Substitutions in a minibinder against holo-[acyl-carrier-protein] synthase

The binder covered a largely helical surface of holo-[acyl-carrier-protein] synthase from Anaerolineae, where hydrophobic side chains lay among several arginines. The 73-residue minibinder met it with its first and third helices and nearby loops. All structures and binding outcomes here came from computation, not measurement.

Target sequence: MKLITGLDLVEIARFRQLNPEILSRFYERVFTPAEIEYIGKRFEAAAGIFCAKEAIVKALGCGIGPVSWQEVEIHHTADGMPQADLHGSALQLANQMGMQQCSISISHTREYASAVAVALLEDEESSKTQ

Starting binder sequence: HKEPLSEKFRQELIEALRDIIEKDPDLPEAYRAIAQRFKEMLENGEIVEDSEEILDMILVMILFFLPLNAENQ

The predicted pose of the binder on its target:
């Protein structure tokens, strides 16, 4: 059993100061419709969800390309707890790695948003090297 | 259909990439070359609405590397 982690930090001002047409396109490419509805006009929410996606992608070790941004979907429970749903190629990669439940936490200050992703990998994948 | 980018959006991407290239003298050479290549592709009309992967790379590069304006501080 192996623990993997990913962490990301971003300045909220990078979203606030981005040209509106570029920001709109970024939202369309990176966020699902449900995430956009959740974010609304709150730049801290956009930065937080983006950080969570980045943290998960770092934990997966693949970068964007094999996995699209929208395949890593962030939603919130009734209690406001962020949770990740993996789809498509992201889900396939997680299954290949033996990834268990991926837990995330999102936080922000006035200036920064950050997120951490933590997951456990099953040891069965390490036995294939023998 | 391979729909071209709107002229306004294409020019805004070009301007943002130019600012990245010019305003960060410490930008690693590899990133500067990539930004310059993306700028050239935009200038030549090689990037269209269906160029999803390249557009994603450009948008993320702009988010992370475009300098913040002091007037918003």
């Amino acid at each position: 059993m192996k623990l993997i982690t990913g962490l990301d930090l971003v300045e909220i001002a990078r979203f606030r100061q981005l040209n509106p047409e570029i920001l709109s396109r970024f939202y369309e490419r990176v966020f699902t419709p449900a995430e956009i509805e959740y974010i609304g006009k709150r730049f801290e929410a956009a930065a937080g969800i983006f950080c969570a996606k980045e943290a998960i992608v770092k934990a997966l070790g693949c970068g964007i390309g094999p996995v699209s941004w929208q395949e890593v979907e962030i939603h919130h429970t009734a209690d406001g707890m962020p949770q990740a749903d993996l789809h498509g190629s992201a889900l396939q990669l997680a299954n290949q790695m033996g990834m268990q439940q991926c837990s995330i936490s999102i936080s922000h200050t006035r200036e920064y948003a950050s997120a951490v992703a933590v997951a456990l990998l099953e040891d069965e994948e390490s036995s294939k090297t023998q | 259909h391979k729909e071209p980018l709107s002229e306004k959006f294409r020019q805004e991407l070009i301007e943002a990439l130019r600012d990245i290239i010019e305003k960060d003298p410490d930008l690693p050479e590899a990133y500067r070359a990539i930004a310059q290549r993306f700028k050239e592709m935009l200038e030549n009309g090689e990037i269209v609405e269906d160029s999803e992967e390249i557009l994603d790379m450009i948008l993320v590069m702009i988010l992370f590397f475009l300098p913040l304006n002091a007037e918003n501080q």

Each candidate was built on the best design so far and compared with it. Substitutions always refer to the binder.

The first candidate, L55R+D56W, changed helix 3, where L55 grazed target R25 and D56 formed a salt bridge with target R29. It scored far below the starting design, with no reliable binding pose. Adding a positive charge and removing a negative one beside these arginines may have been unfavorable.

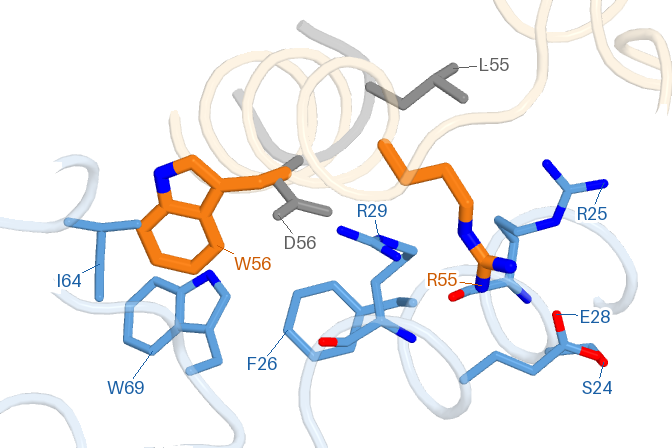
L55R+D56W laid onto the earlier pose near target R25 and R29, with old side chains gray, new ones orange and target residues blue. Throughout, dashed lines are the polar contacts of just the one model drawn; the text follows the consensus of the predictions, so the two can differ.

In E12W+D56K+L63M, binder E12 had lain near the like-charged target E21, D56 had paired with target R29, and L63 had packed against target R14, F15, F26 and F50. The modelled interaction became much weaker, and the binder could not be placed with confidence. Charge reversal opposite R29 was one plausible cause among the three changes.

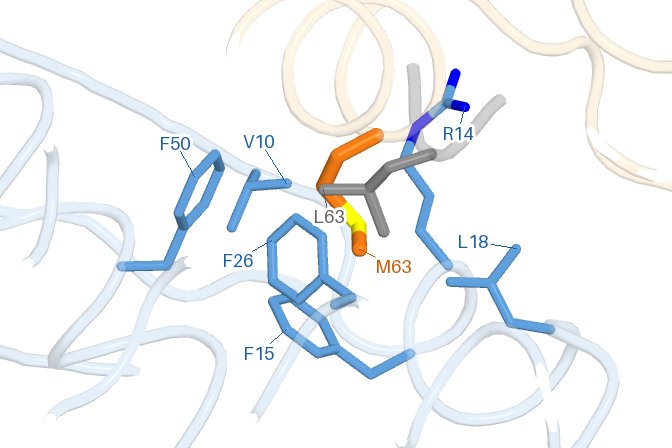
L63M among target R14, F15, F26 and F50.

E53D+I62P+L68I replaced binder residues that brushed target G65, packed against target I22, and rested on target A13, R14 and Q17, respectively. The candidate scored far below the start and gave no dependable pose. Proline lacks a backbone amide hydrogen and may have disrupted helix 3, though its effect was not isolated.

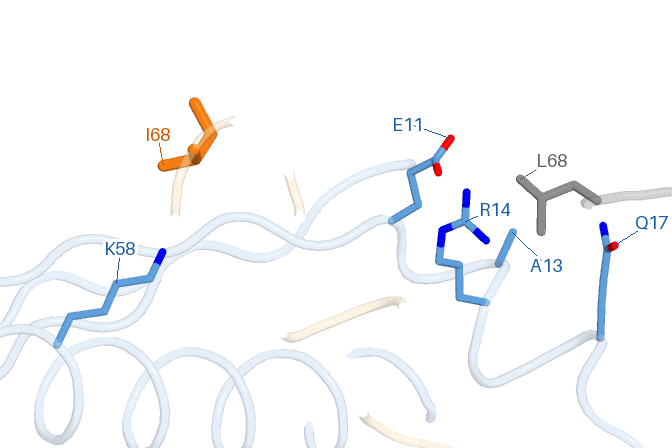
L68I laid onto the earlier pose near target A13, R14 and Q17.

Next came L55W+L59K+N69Q. Binder L55 had been at the edge of target R25, L59 had packed against target R25, F26 and R29, and N69 had made a backbone hydrogen bond to target Q17. Predicted binding was far weaker, with no trustworthy pose. A lysine probably suited neither the aromatic ring nor the arginines around position 59, but the other substitutions could have contributed.

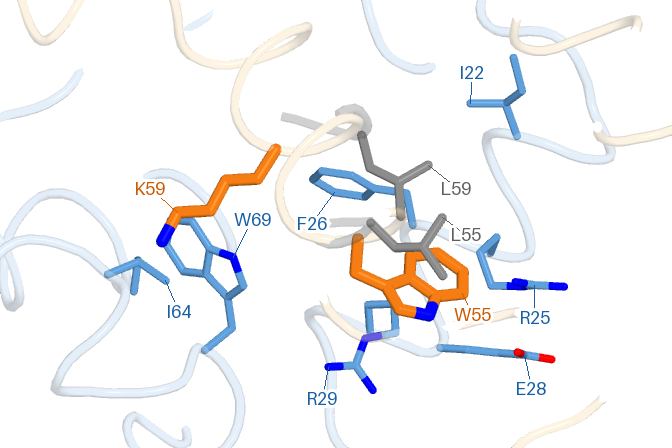
L55W and L59K laid onto the earlier pose near target R25, F26 and R29.

L63W enlarged the helix 3 leucine that sat among target R14, F15, F26 and F50 and made a backbone hydrogen bond to R14. The modelled interaction got weaker. Tryptophan kept the packing and reached target V10, but lost the hydrogen bond. Elsewhere, binder L66 and L68 gained contacts with target Q17 and E11, while binder E52 lost target R29 and L59 lost target F26. The larger ring seemed to shift the helix out of its earlier fit.

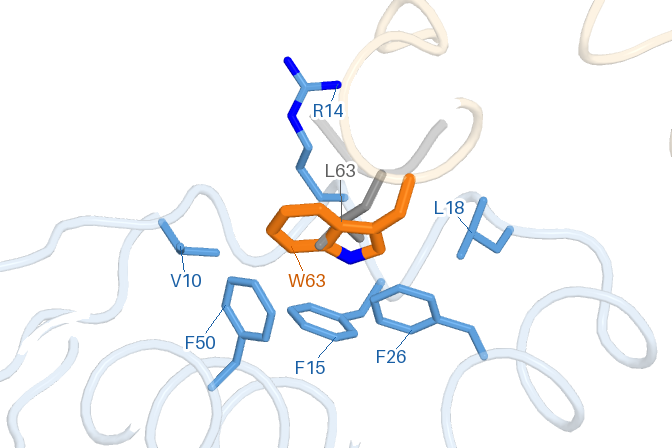
L63W among target V10, R14, F15, F26 and F50.

L5F+L13V+L55Q altered binder L5 and L55, both in slight contact with target R25, and L13, which packed from helix 1 against target I22. It scored far below the start, and its placement was uncertain. Valine is shorter than leucine and less suited to a helix, so the packing on I22 or the binder's own fold may have suffered.

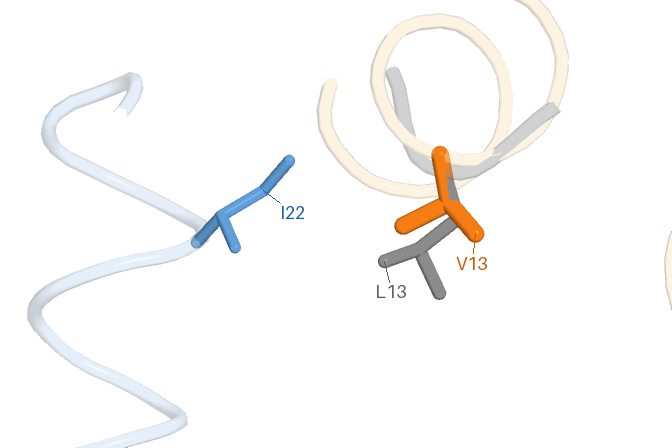
L13V laid onto the earlier pose beside target I22.

E52F replaced a helix 3 glutamate that packed against target R29 and formed a salt bridge with it. The candidate scored level with the start and was not kept. Phenylalanine still lay against R29, and binder E12 gained packing on target E21. Either the salt bridge mattered little while binder D56 remained, or the ring compensated for it.

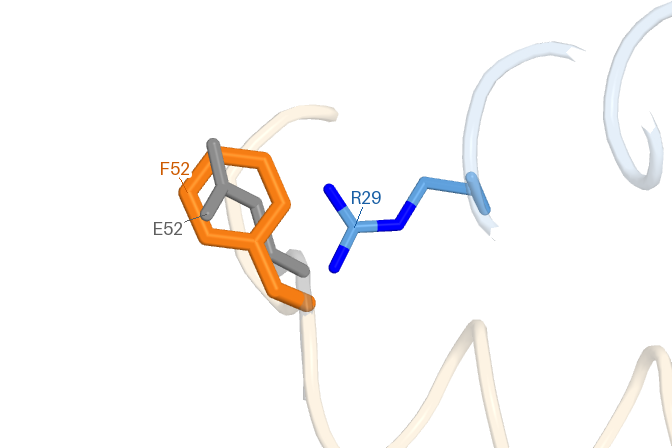
E52F beside target R29.

In I62E+L66E, binder I62 had packed against target I22, and loop residue L66 had made a backbone hydrogen bond to target R14. The modelled interaction weakened sharply, leaving no credible pose. A carboxylate against the nonpolar I22 would be costly to bury, although the two substitutions were not separated.

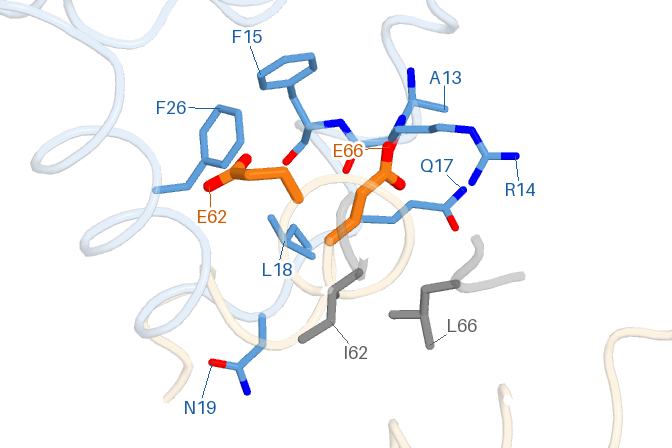
I62E and L66E laid onto the earlier pose near target R14, L18 and F26.

E49K+L55Q changed two binder residues facing target R25: E49 formed a salt bridge with it from a loop, and L55 touched it lightly. The score fell far below the start, again without a reliable pose. Lysine would be expected to repel R25, but L55Q had now appeared in two such candidates and could not be excluded as a cause.

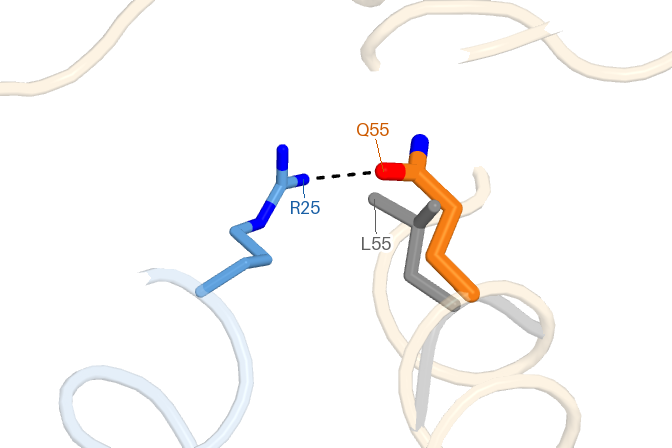
L55Q beside target R25.

F64L replaced a helix 3 phenylalanine that packed against target F50 and made a backbone hydrogen bond to target R14. It scored far above the start and became the best design so far. Leucine kept the hydrogen bond, lost the F50 packing and added nothing, so the contacts did not explain the gain. The rigid ring may have fitted this site poorly.

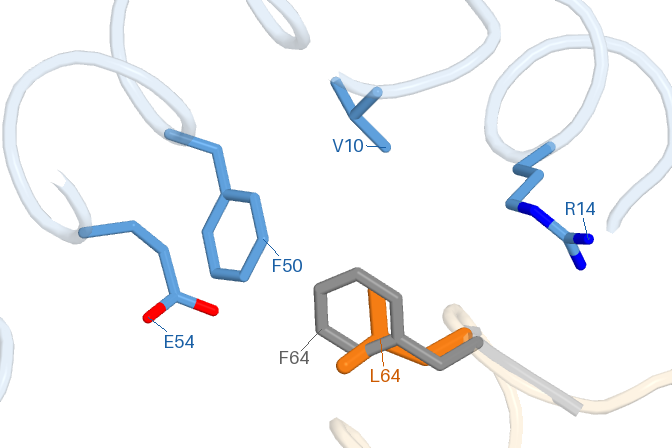
F64L near target V10, R14, F50 and E54.

S6P+L64R changed a loop serine with no consistent target contact and the new leucine, which had only its backbone bond to target R14. The modelled interaction got stronger, and both substitutions were carried forward. Binder R64 kept that bond, formed salt bridges with target D8 and E54, hydrogen-bonded to the backbone of target L9 and packed against target V10. Binder P6 grazed target R25, and binder E53 packed on target G65. A long, flexible cation reaching the acidic residues was the likelier source of the gain, though proline's share was unknown.

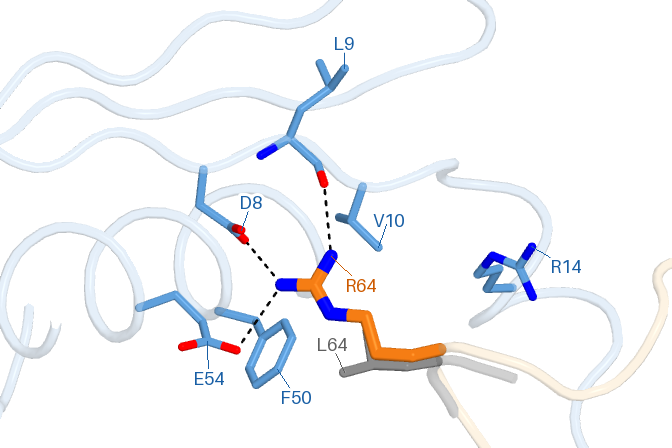
L64R near target D8, L9, V10, R14 and E54.

F9L+E12A+D50Q followed. In helix 1, binder F9 had packed against target E21, I22 and R25, while E12 had touched target N19 and I22, close to the like-charged E21. Binder D50 had no steady contact. The candidate scored above the best design so far and replaced it. Binder L9 kept the partners of F9, A12 touched only I22, and Q50 remained off the interface. Relief of repulsion from E21 was a reasonable explanation, but no substitution was tested alone.

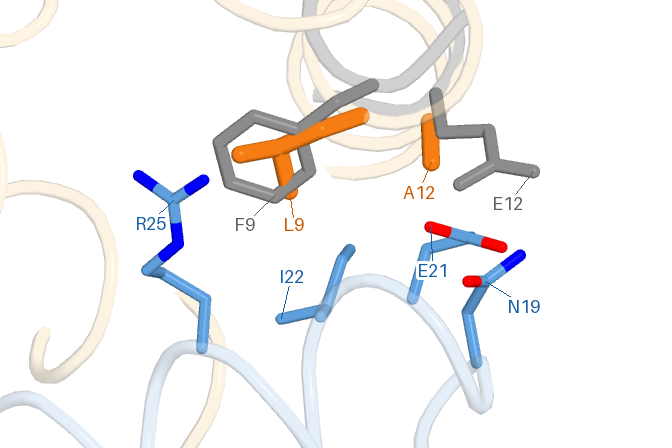
F9L and E12A near target N19, E21, I22 and R25.

H1S+K2P+Q73N altered terminal binder residues that had no lasting contact with the target. The score was essentially unchanged, and the substitutions were dropped. The new residues made no steady contacts either, consistent with ends that contributed little.

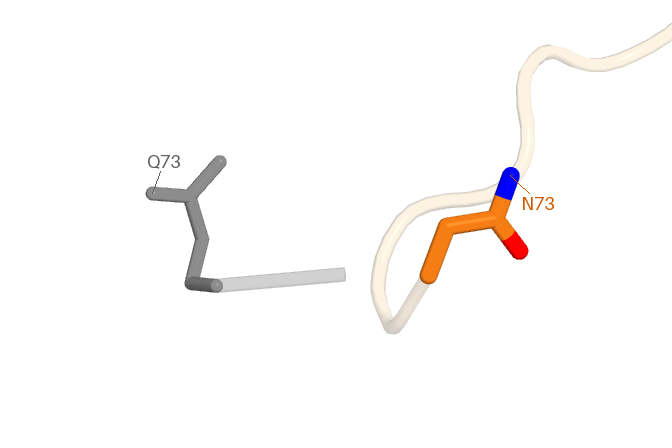
Q73N, with the old binder laid onto the new pose and no target residue close enough to draw.

A12V+L55F enlarged binder A12, which packed against target I22, and L55, which by then packed against target R25. This candidate scored below the best design so far. V12 additionally reached target N19 and F55 reached target R29, but binder L9 lost its packing on I22. The added bulk at either position may have displaced a more useful contact.

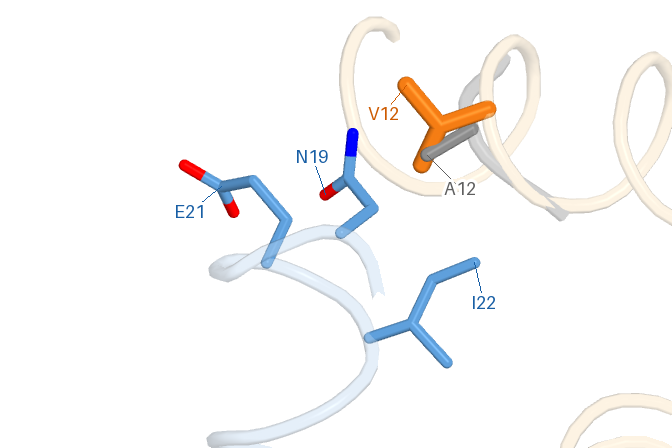
A12V near target N19, E21 and I22.

D24N removed a charge from a binder loop that did not engage the target. The modelled interaction held steady, and the substitution was not retained. Asparagine also stayed clear of the target, which probably explained the lack of effect.

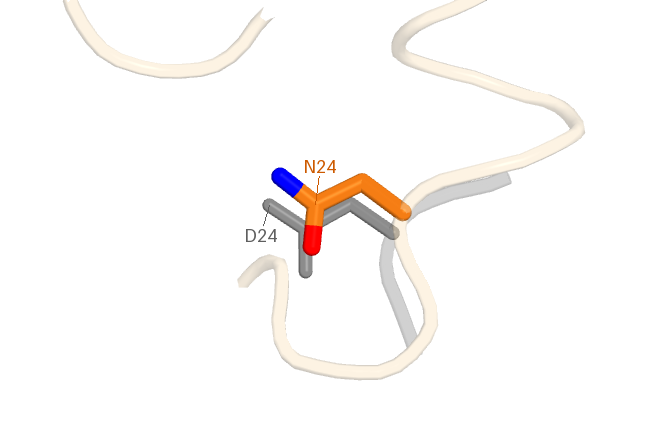
D24N, with no target residue close enough to draw.

L27I+F65M changed a binder loop residue away from the interface and a helix 3 residue that just brushed target R14. It scored about the same as the best design so far and was set aside. I27 made no steady contact and M65 remained marginal to R14, suggesting that both positions tolerated these hydrophobic exchanges.

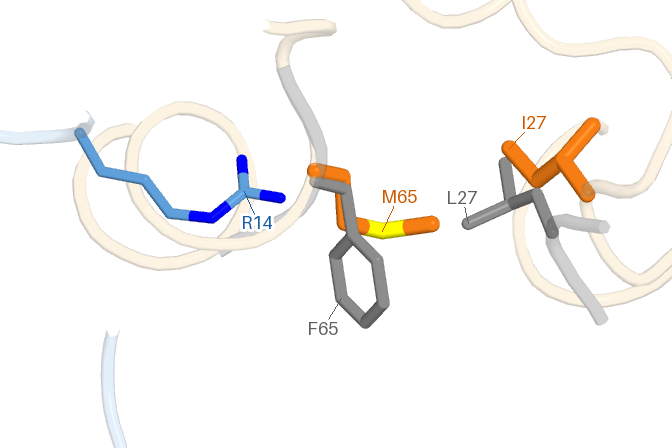
L27I and F65M, with target R14.

K8R replaced a helix 1 lysine that packed against target E21. Predicted binding was little changed, so lysine stayed. Arginine kept the packing and formed a salt bridge with E21, but such a pair may gain little if water competes for both charges.

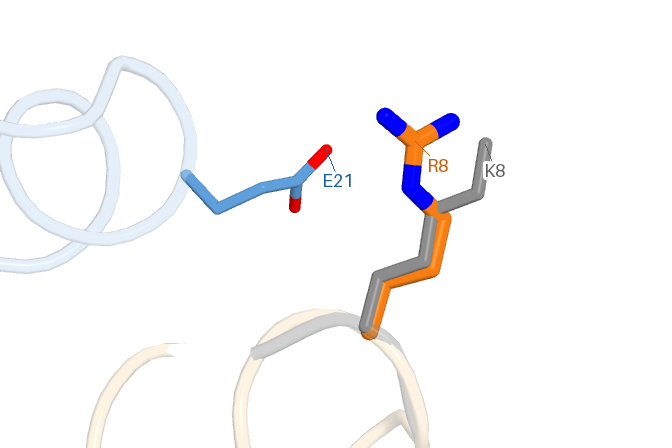
K8R beside target E21.

The best design overall carried S6P+F9L+E12A+D50Q+F64R, with position 64 changed by way of leucine. It scored far above the start and had a confidently predicted interface.

Final binder sequence: HKEPLPEKLRQALIEALRDIIEKDPDLPEAYRAIAQRFKEMLENGEIVEQSEEILDMILVMILRFLPLNAENQ

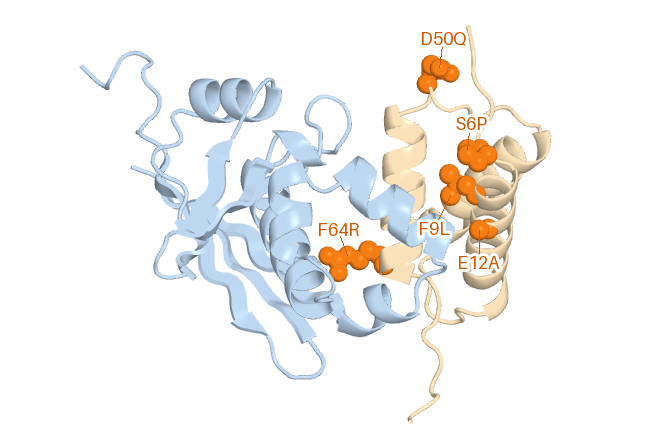
The final complex, with the target pale blue, the binder pale orange and side chains that differ from the start as orange spheres.

The predictions favored a hydrophobic face of moderate-sized side chains. Binder L59, V60 and L63 covered target F26, F50, W69 and F15, while binder L9, A12, L13 and I62 surrounded target I22. At binder position 64, leucine was strongly preferred to phenylalanine, and the best design used arginine to reach target D8 and E54. Acidic binder residues E49, E52 and D56 complemented target R25 and R29, although E52 could be exchanged for phenylalanine. Backbone hydrogen bonds tied binder residues 63, 64 and 66 to target R14, and 69 to target Q17.

The predictions disfavored tryptophan at binder position 63. Less certainly, because the substitutions came in groups, they argued against positive charges facing target R25 and R29, proline or glutamate at binder position 62, and replacing binder L55. Added contacts did not by themselves strengthen predicted binding, and the changes tried only at the binder's ends or in remote loops made little difference.